A minibinder against a DUF971 domain-containing protein

The target was a DUF971 domain-containing protein from Sedimenticola.

Target sequence: MEKNPKPTDIILHQQAHTLELVFDNGKRFNLSWEYLRTFSPSKEVRARFGKERILVLDKQDVVLEQMKPIGNYALKLYFSDGHNSGLYDWRFLYELGVNQEQYWQDHLDRVAKLPAR

Starting binder sequence: SEKAKAKALKQFEKAKEKAKKNKGNVIFSARFPLGPDDDDDDDGDLLSIEYTGSLEDFEKNAKKYLEFIYDWLKAKEEEEEQ

Co-folded model of the target and the binder:
Amino acid sequence: MEKNPKPTDIILHQQAHTLELVFDNGKRFNLSWEYLRTFSPSKEVRARFGKERILVLDKQDVVLEQMKPIGNYALKLYFSDGHNSGLYDWRFLYELGVNQEQYWQDHLDRVAKLPAR
Amino acid sequence: SEKAKAKALKQFEKAKEKAKKNKGNVIFSARFPLGPDDDDDDDGDLLSIEYTGSLEDFEKNAKKYLEFIYDWLKAKEEEEEQ
């Protein structure tokens, strides 16, 4: 567990559609805009009050239009689909980086179970 | 600090002019020091912006990149004052 991860580099890849983060422990993560949007920490998406996380679909073409630092602890991300209600603090971004493969596979598994209707 | 903001703006404009001289795709890379000017040791508070693509797309977004840099520097200044 990284207690208080702090970024040392923030790299925006406009052509690759990724946000790359390097943290003060040397860990480096490349997070796609689709992944960031799909796992937004906003209240409308994240799990709350015993309810599962909202399954966010069809964000493969989303564009990260703007970023704003919020204090010295987070980024606010503005996406082309109008979503801007997620506050991505450094601990959450680090969590997304460490768990990227598992979280994305879990997402795909949930999507694969949807079409039975 | 205003001194850090002026330095960042100079680096940004220098990189932008260099990118304009490259016909075709733009390759922009800039690193912005976050510490005092006479401090040789960076405490790991670096901001890098890298872009590869058309000059048109870069210029469309350039103001947003600069605003992010200014907001970042402002946040670091407020942290140091506490």

All structures and binding outcomes described here were computed predictions, and none came from an assay.

The starting binder served as the first template, the best design so far against which each step was judged. When introduced into it, the substitutions L47I and Y65K severely impaired predicted binding. L47 had rested on target I10, while Y65 had packed against target L12 and hydrogen-bonded to Q14. The variant could not be placed reliably, but lysine was plausibly a poor replacement for a ring lying against leucine.

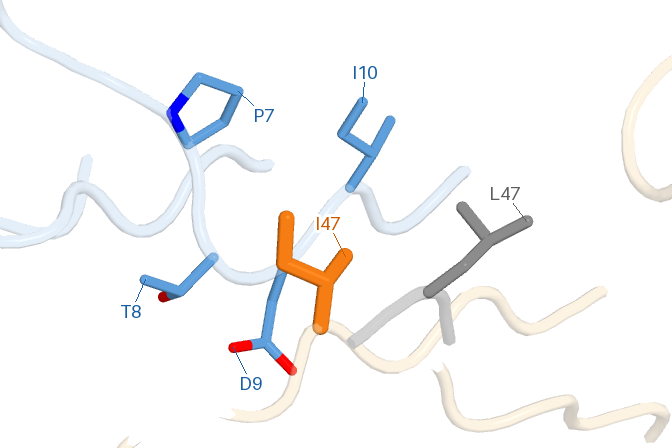
L47I beside target P7, T8, D9 and I10, with the old side chain gray, the new one orange and target residues blue. Only one of the repeated predictions is pictured each time, with dashes for its possible hydrogen bonds; the description keeps to bonds found in a majority of the models.

Predicted affinity following L46F and F68V decreased sharply, and no dependable complex emerged. L46 had only grazed target T8 and D9, whereas F68 had lain against target M67, K68, P69 and L75. Valine was probably too small to cover this largely nonpolar patch.

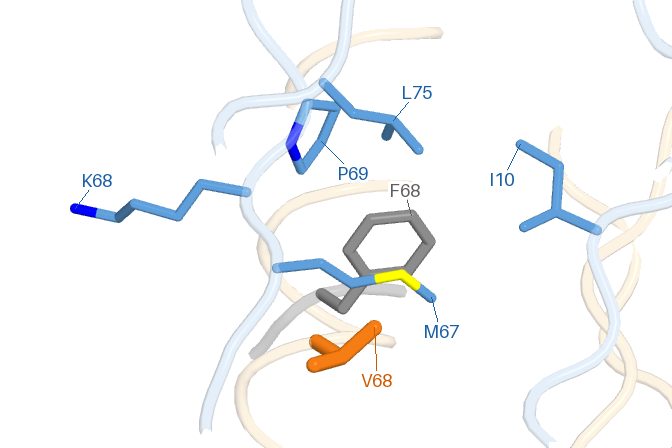
F68V with target I10, M67, K68, P69 and L75.

Basically, R31Y, Y51L, S54A and E79K pushed predicted binding downward. Y51 had packed on target Q14 and E79 had hydrogen-bonded to target N72, while R31 and S54 made little or no contact. Losing the ring or reversing the charge may have mattered, but the binding mode was left uncertain.

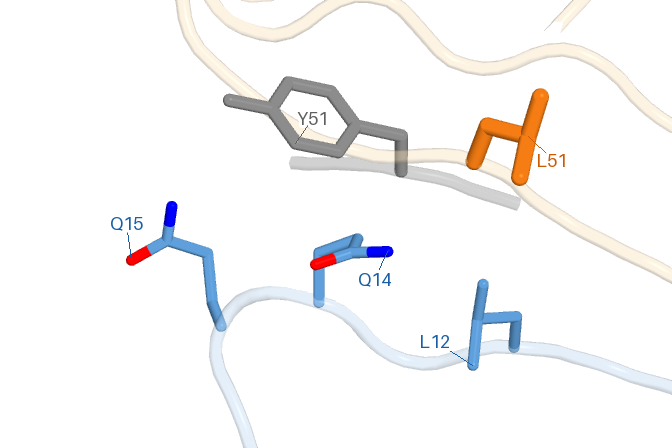
Y51L near target L12, Q14 and Q15.

Due to D45E, F68Y, D71W and E79Q, the modelled interaction was undermined, leaving no trustworthy pose. D45 had been peripheral, and E79 had bonded to target N72. F68 and D71 had both touched target P69, so an added hydroxyl and a bulky indole may have crowded that surface.

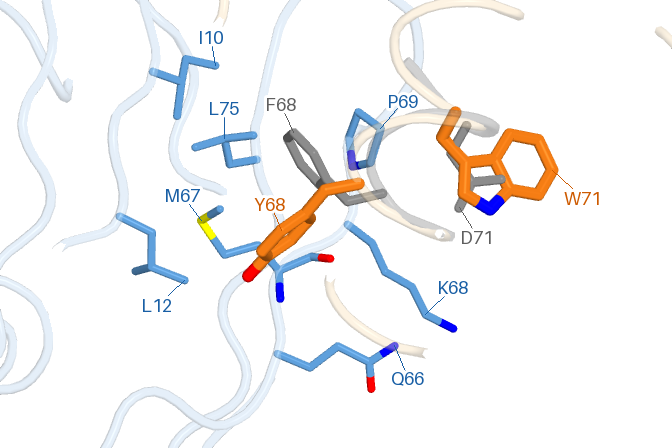
F68Y and D71W around target M67, K68, P69 and L75.

In the next step, L47E, G53V, K64R and F68H greatly impaired predicted binding. G53 had skirted target Q15, and K64 had bonded to the backbone of target E65. Although the new contacts were unresolved, putting a charge beside target I10 and a polar ring on the F68 patch probably cost hydrophobic packing.

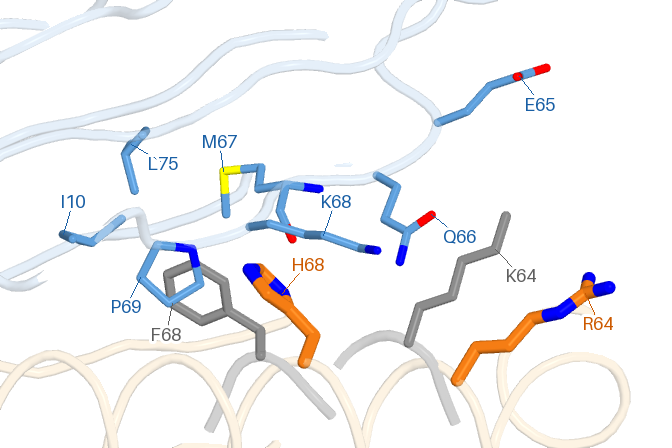
F68H and K64R near target E65, Q66, M67 and P69.

Following R31E, L47M, E67M and F68Y, computed affinity fell far below the template's, with no credible placement. R31 had made no lasting contact, E67 had brushed target Q66, and L47 had packed on target I10. The recurrence of F68Y suggested that its patch disfavored a hydroxyl, though it was never tested alone.

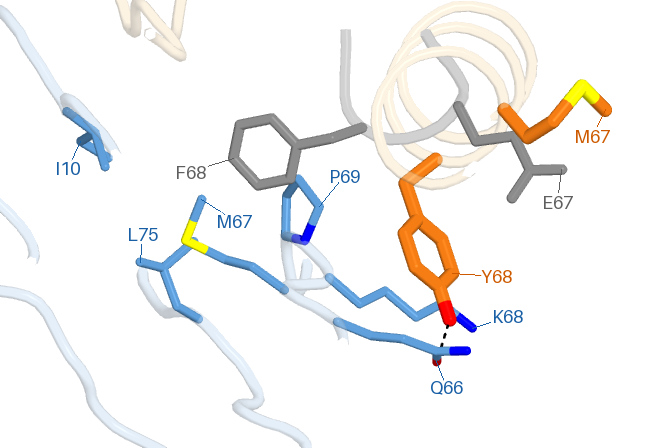
F68Y and E67M beside target Q66, M67, K68 and P69.

F68L with A75G pushed predicted binding steeply downward, and the complex was poorly defined. Leucine kept the hydrophobic character of F68 without its flat face. Glycine removed the methyl group that had met target G71 and may also have loosened the binder's second helix.

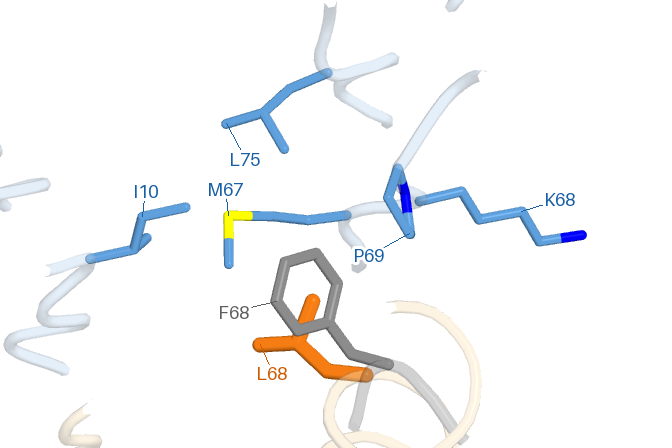
F68L against target M67, K68, P69 and L75.

Due to E50R and S54V, the modelled interaction was strongly reinforced. E50 had simply packed on target I11. R50 kept that contact and formed backbone hydrogen bonds with target I10 and L12, pairing the binder's second strand with the target's. V54 packed on target Q15, which serine had scarcely reached, and L47 gained contact with target P7, T8 and D9.

These gains apparently outweighed the loss of hydrogen bonds from S48 to target D9 and from E79 to target N72, and of Y65 packing on target L12. Since backbone bonds do not require arginine, it may have helped indirectly, by replacing a negative charge near target D9. Neither substitution could be credited alone, and both entered the template.

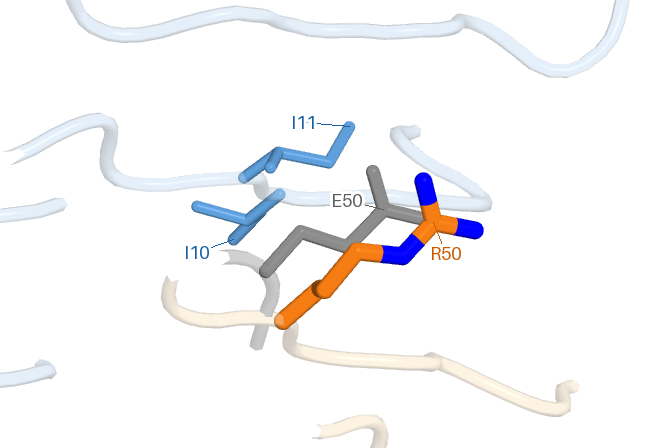
E50R alongside target I10 and I11.

When introduced into this new template, N25E, Y51F, W72M and E80L improved predicted binding. E25 reached target Q15, where asparagine had made no stable contact, and F51 retained the tyrosine's packing on target L12, a nonpolar partner with no need for a hydroxyl. M72 kept target P69 but gave up the tryptophan's contacts with N72 and W90. Position 80 stayed off the interface. Contacts with target D9, H13 and G71 were also lost elsewhere, so the gain was not readily explained. All four substitutions were carried forward.

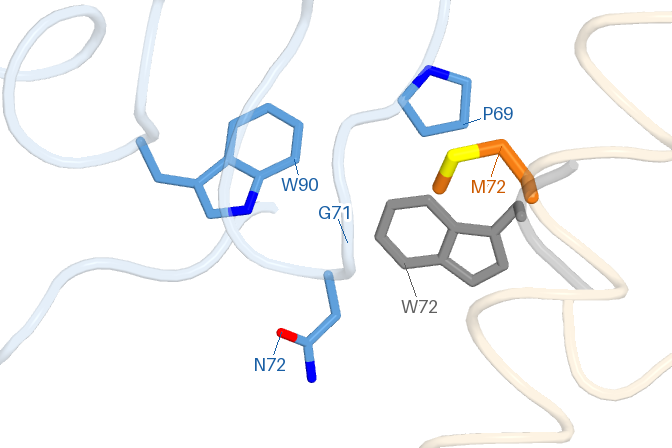
W72M among target P69, G71, N72 and W90.

Predicted affinity following E25Q, V54A, N61S and M72I decreased greatly. Q25 hydrogen-bonded to target Q15 and I72 still packed on target P69, but A54 largely withdrew from Q15 and S61 lost a marginal contact with target Q14. The template's salt bridge from R50 to target D9 disappeared, as did the contacts of D57 with target Q14 and Q15. The new hydrogen bond seemingly could not offset these losses.

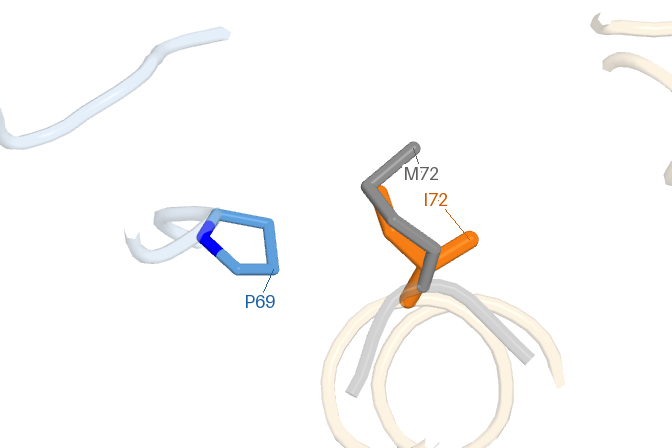
M72I next to target P69.

Basically, T52V, G53A, D57E and E79Q moved predicted binding downward. V52 preserved the backbone bonds to target L12 and Q14 but, lacking threonine's hydroxyl, only packed on target H13 instead of bonding to it. E57 likewise lost the hydrogen bond to target Q15. A53 gained packing on target Q14, and Q79 kept its bond to target N72. This polar region appeared to prefer well-placed hydrogen bonds to extra packing.

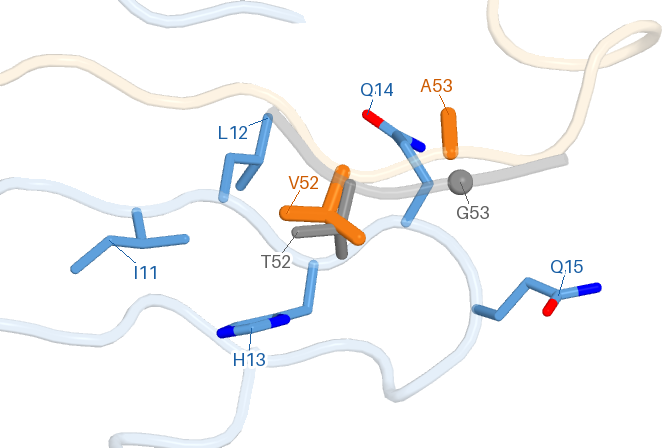
T52V and G53A near target L12, H13, Q14 and Q15.

Due to I49H, R50L, T52Q and E67H, the computed interaction was badly undermined, and no convincing pose remained. The substitutions removed the nonpolar side chain on target I10, the charge paired with D9, and the groups bonding to H13 and Q66. Three lay in the pairing strand, whose alignment may have suffered.

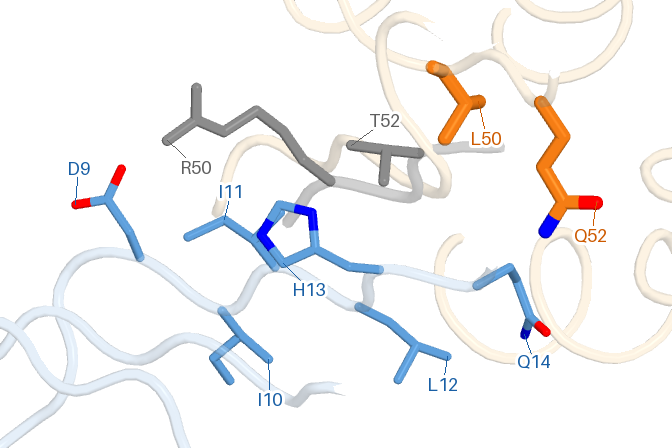
R50L and T52Q along the target strand from D9 to Q14.

When introduced together, S48L and I49W heavily impaired predicted binding. L48 kept serine's backbone bonds to target T8 and I10 and added packing on D9, while W49 extended beyond target I10 to L75. The contacts alone did not account for the decline. Possibly leucine shielded the charged D9 unfavorably, or tryptophan strained the fit.

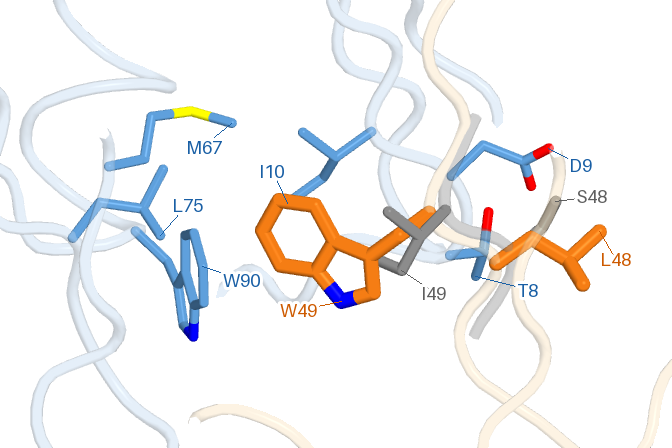
S48L and I49W near target T8, D9, I10 and L75.

Expected affinity following Y65Q and F68I dropped far below that of the template. Glutamine might in principle have replaced the tyrosine's hydrogen bond to target Q14, but no reliable complex was obtained. Like valine and leucine, isoleucine presumably could not reproduce the ring's coverage of target M67, K68, P69 and L75.

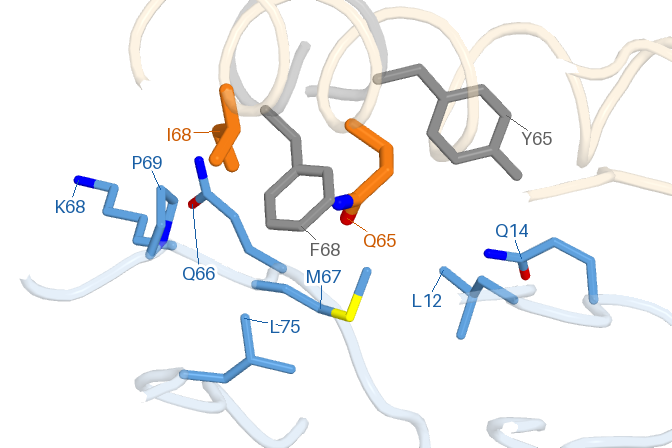
Y65Q and F68I with target Q14, M67, P69 and L75.

S48M, I49Y, D57L and E67T drove predicted binding sharply downward, leaving the pose unsettled. Bulk was again added to the strand facing target T8 and I10. Leucine could not supply the side-chain bond from D57 to target Q15, and threonine may have been too short to reach target Q66 as E67 had.

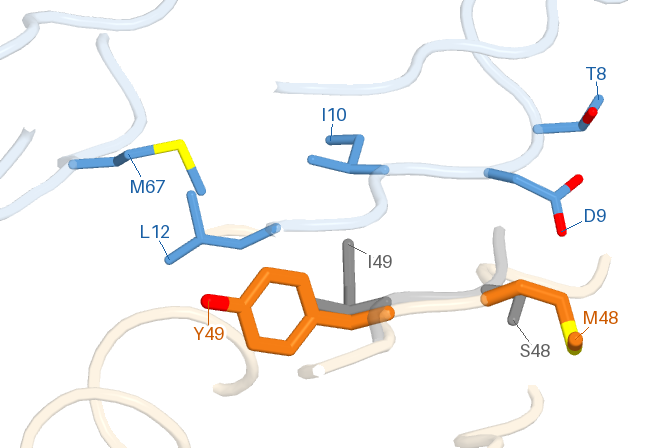
S48M and I49Y beside target T8, D9, I10 and M67.

Due to A62G, Y65F, D71E and E79A, the modelled interaction was weakened. F65 exchanged the hydrogen bond to target Q14 for packing on L12, Q14 and E65, and A79 lost the bond to target N72. E71 stayed on target P69, and position 62 remained out of contact. Elsewhere, F51 gained target M67, but I49 left target I10 and the bonds from K64 and E67 to target E65 and Q66 vanished. Added packing again seemed a poor trade for polar contacts.

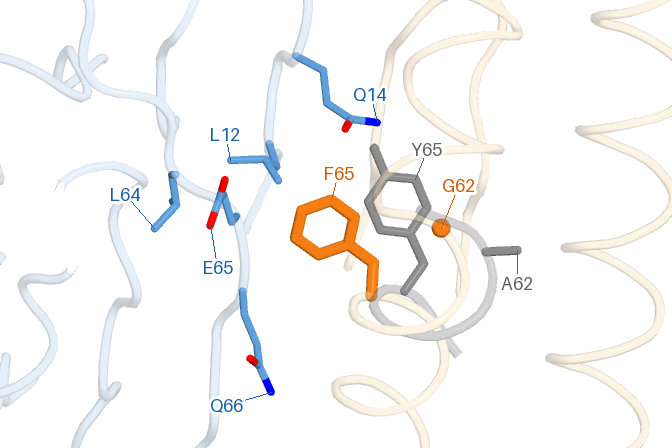
Y65F and A62G near target L12, Q14, E65 and Q66.

When introduced into the template, L47M, I49V, F51W and E79D had essentially no effect on predicted binding. M47 and V49 touched the region of target I10 more lightly than their predecessors, while W51 kept target L12 and added M67, perhaps compensating. D79 preserved the bond to target N72. The template was retained.

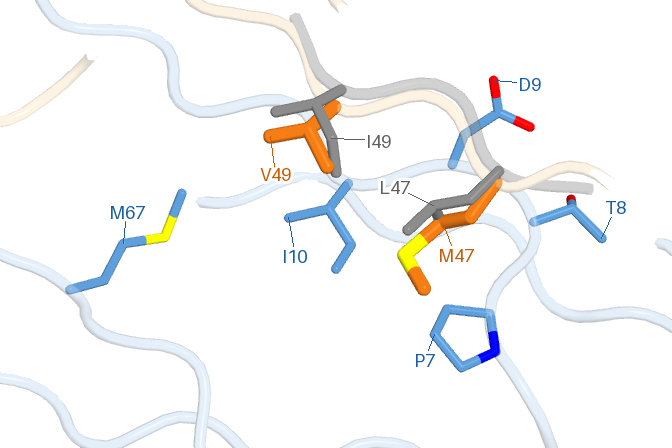
L47M and I49V near target P7, T8, I10 and M67.

The best design overall thus carried N25E, E50R, Y51F, S54V, W72M and E80L. It had a confidently modelled interface and was predicted to bind far better than the starting binder.

Final binder sequence: SEKAKAKALKQFEKAKEKAKKNKGEVIFSARFPLGPDDDDDDDGDLLSIRFTGVLEDFEKNAKKYLEFIYDMLKAKEEELEQ

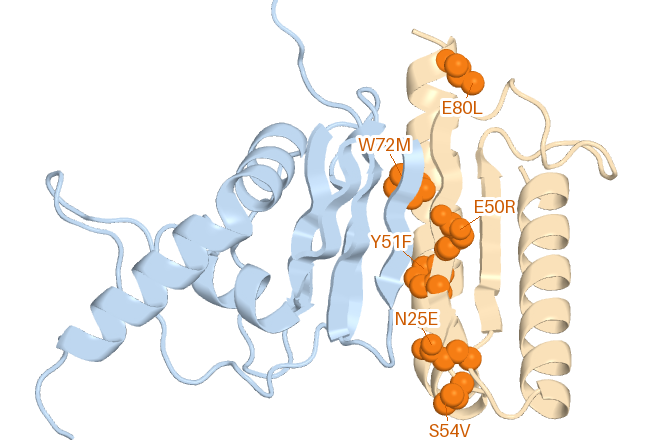
The final complex, with the target pale blue, the binder pale orange and side chains differing from the start as orange spheres.

Taken together, the predictions favored a binder strand paired with target T8 to Q14 through the backbone of positions 48, 50 and 52. Its preferred side chains were moderately sized hydrophobic ones at 47 and 49 against target I10, arginine at 50 for D9, an aromatic ring at 51 for L12, and threonine at 52 for H13. Just beyond it, E25 and V54 packed on target Q15.

On the binder's helix, the models favored phenylalanine at 68 over target M67, K68, P69 and L75, with D71 and M72 also against P69. Around this patch, D57, K64, Y65, E67 and E79 supplied hydrogen bonds to target Q15, E65, Q14, Q66 and N72, respectively. Since substitutions always came in groups, individual preferences remained inferences. The predictions nonetheless argued against replacing F68, enlarging positions 48 and 49 together, or trading the surrounding hydrogen bonds for nonpolar contact.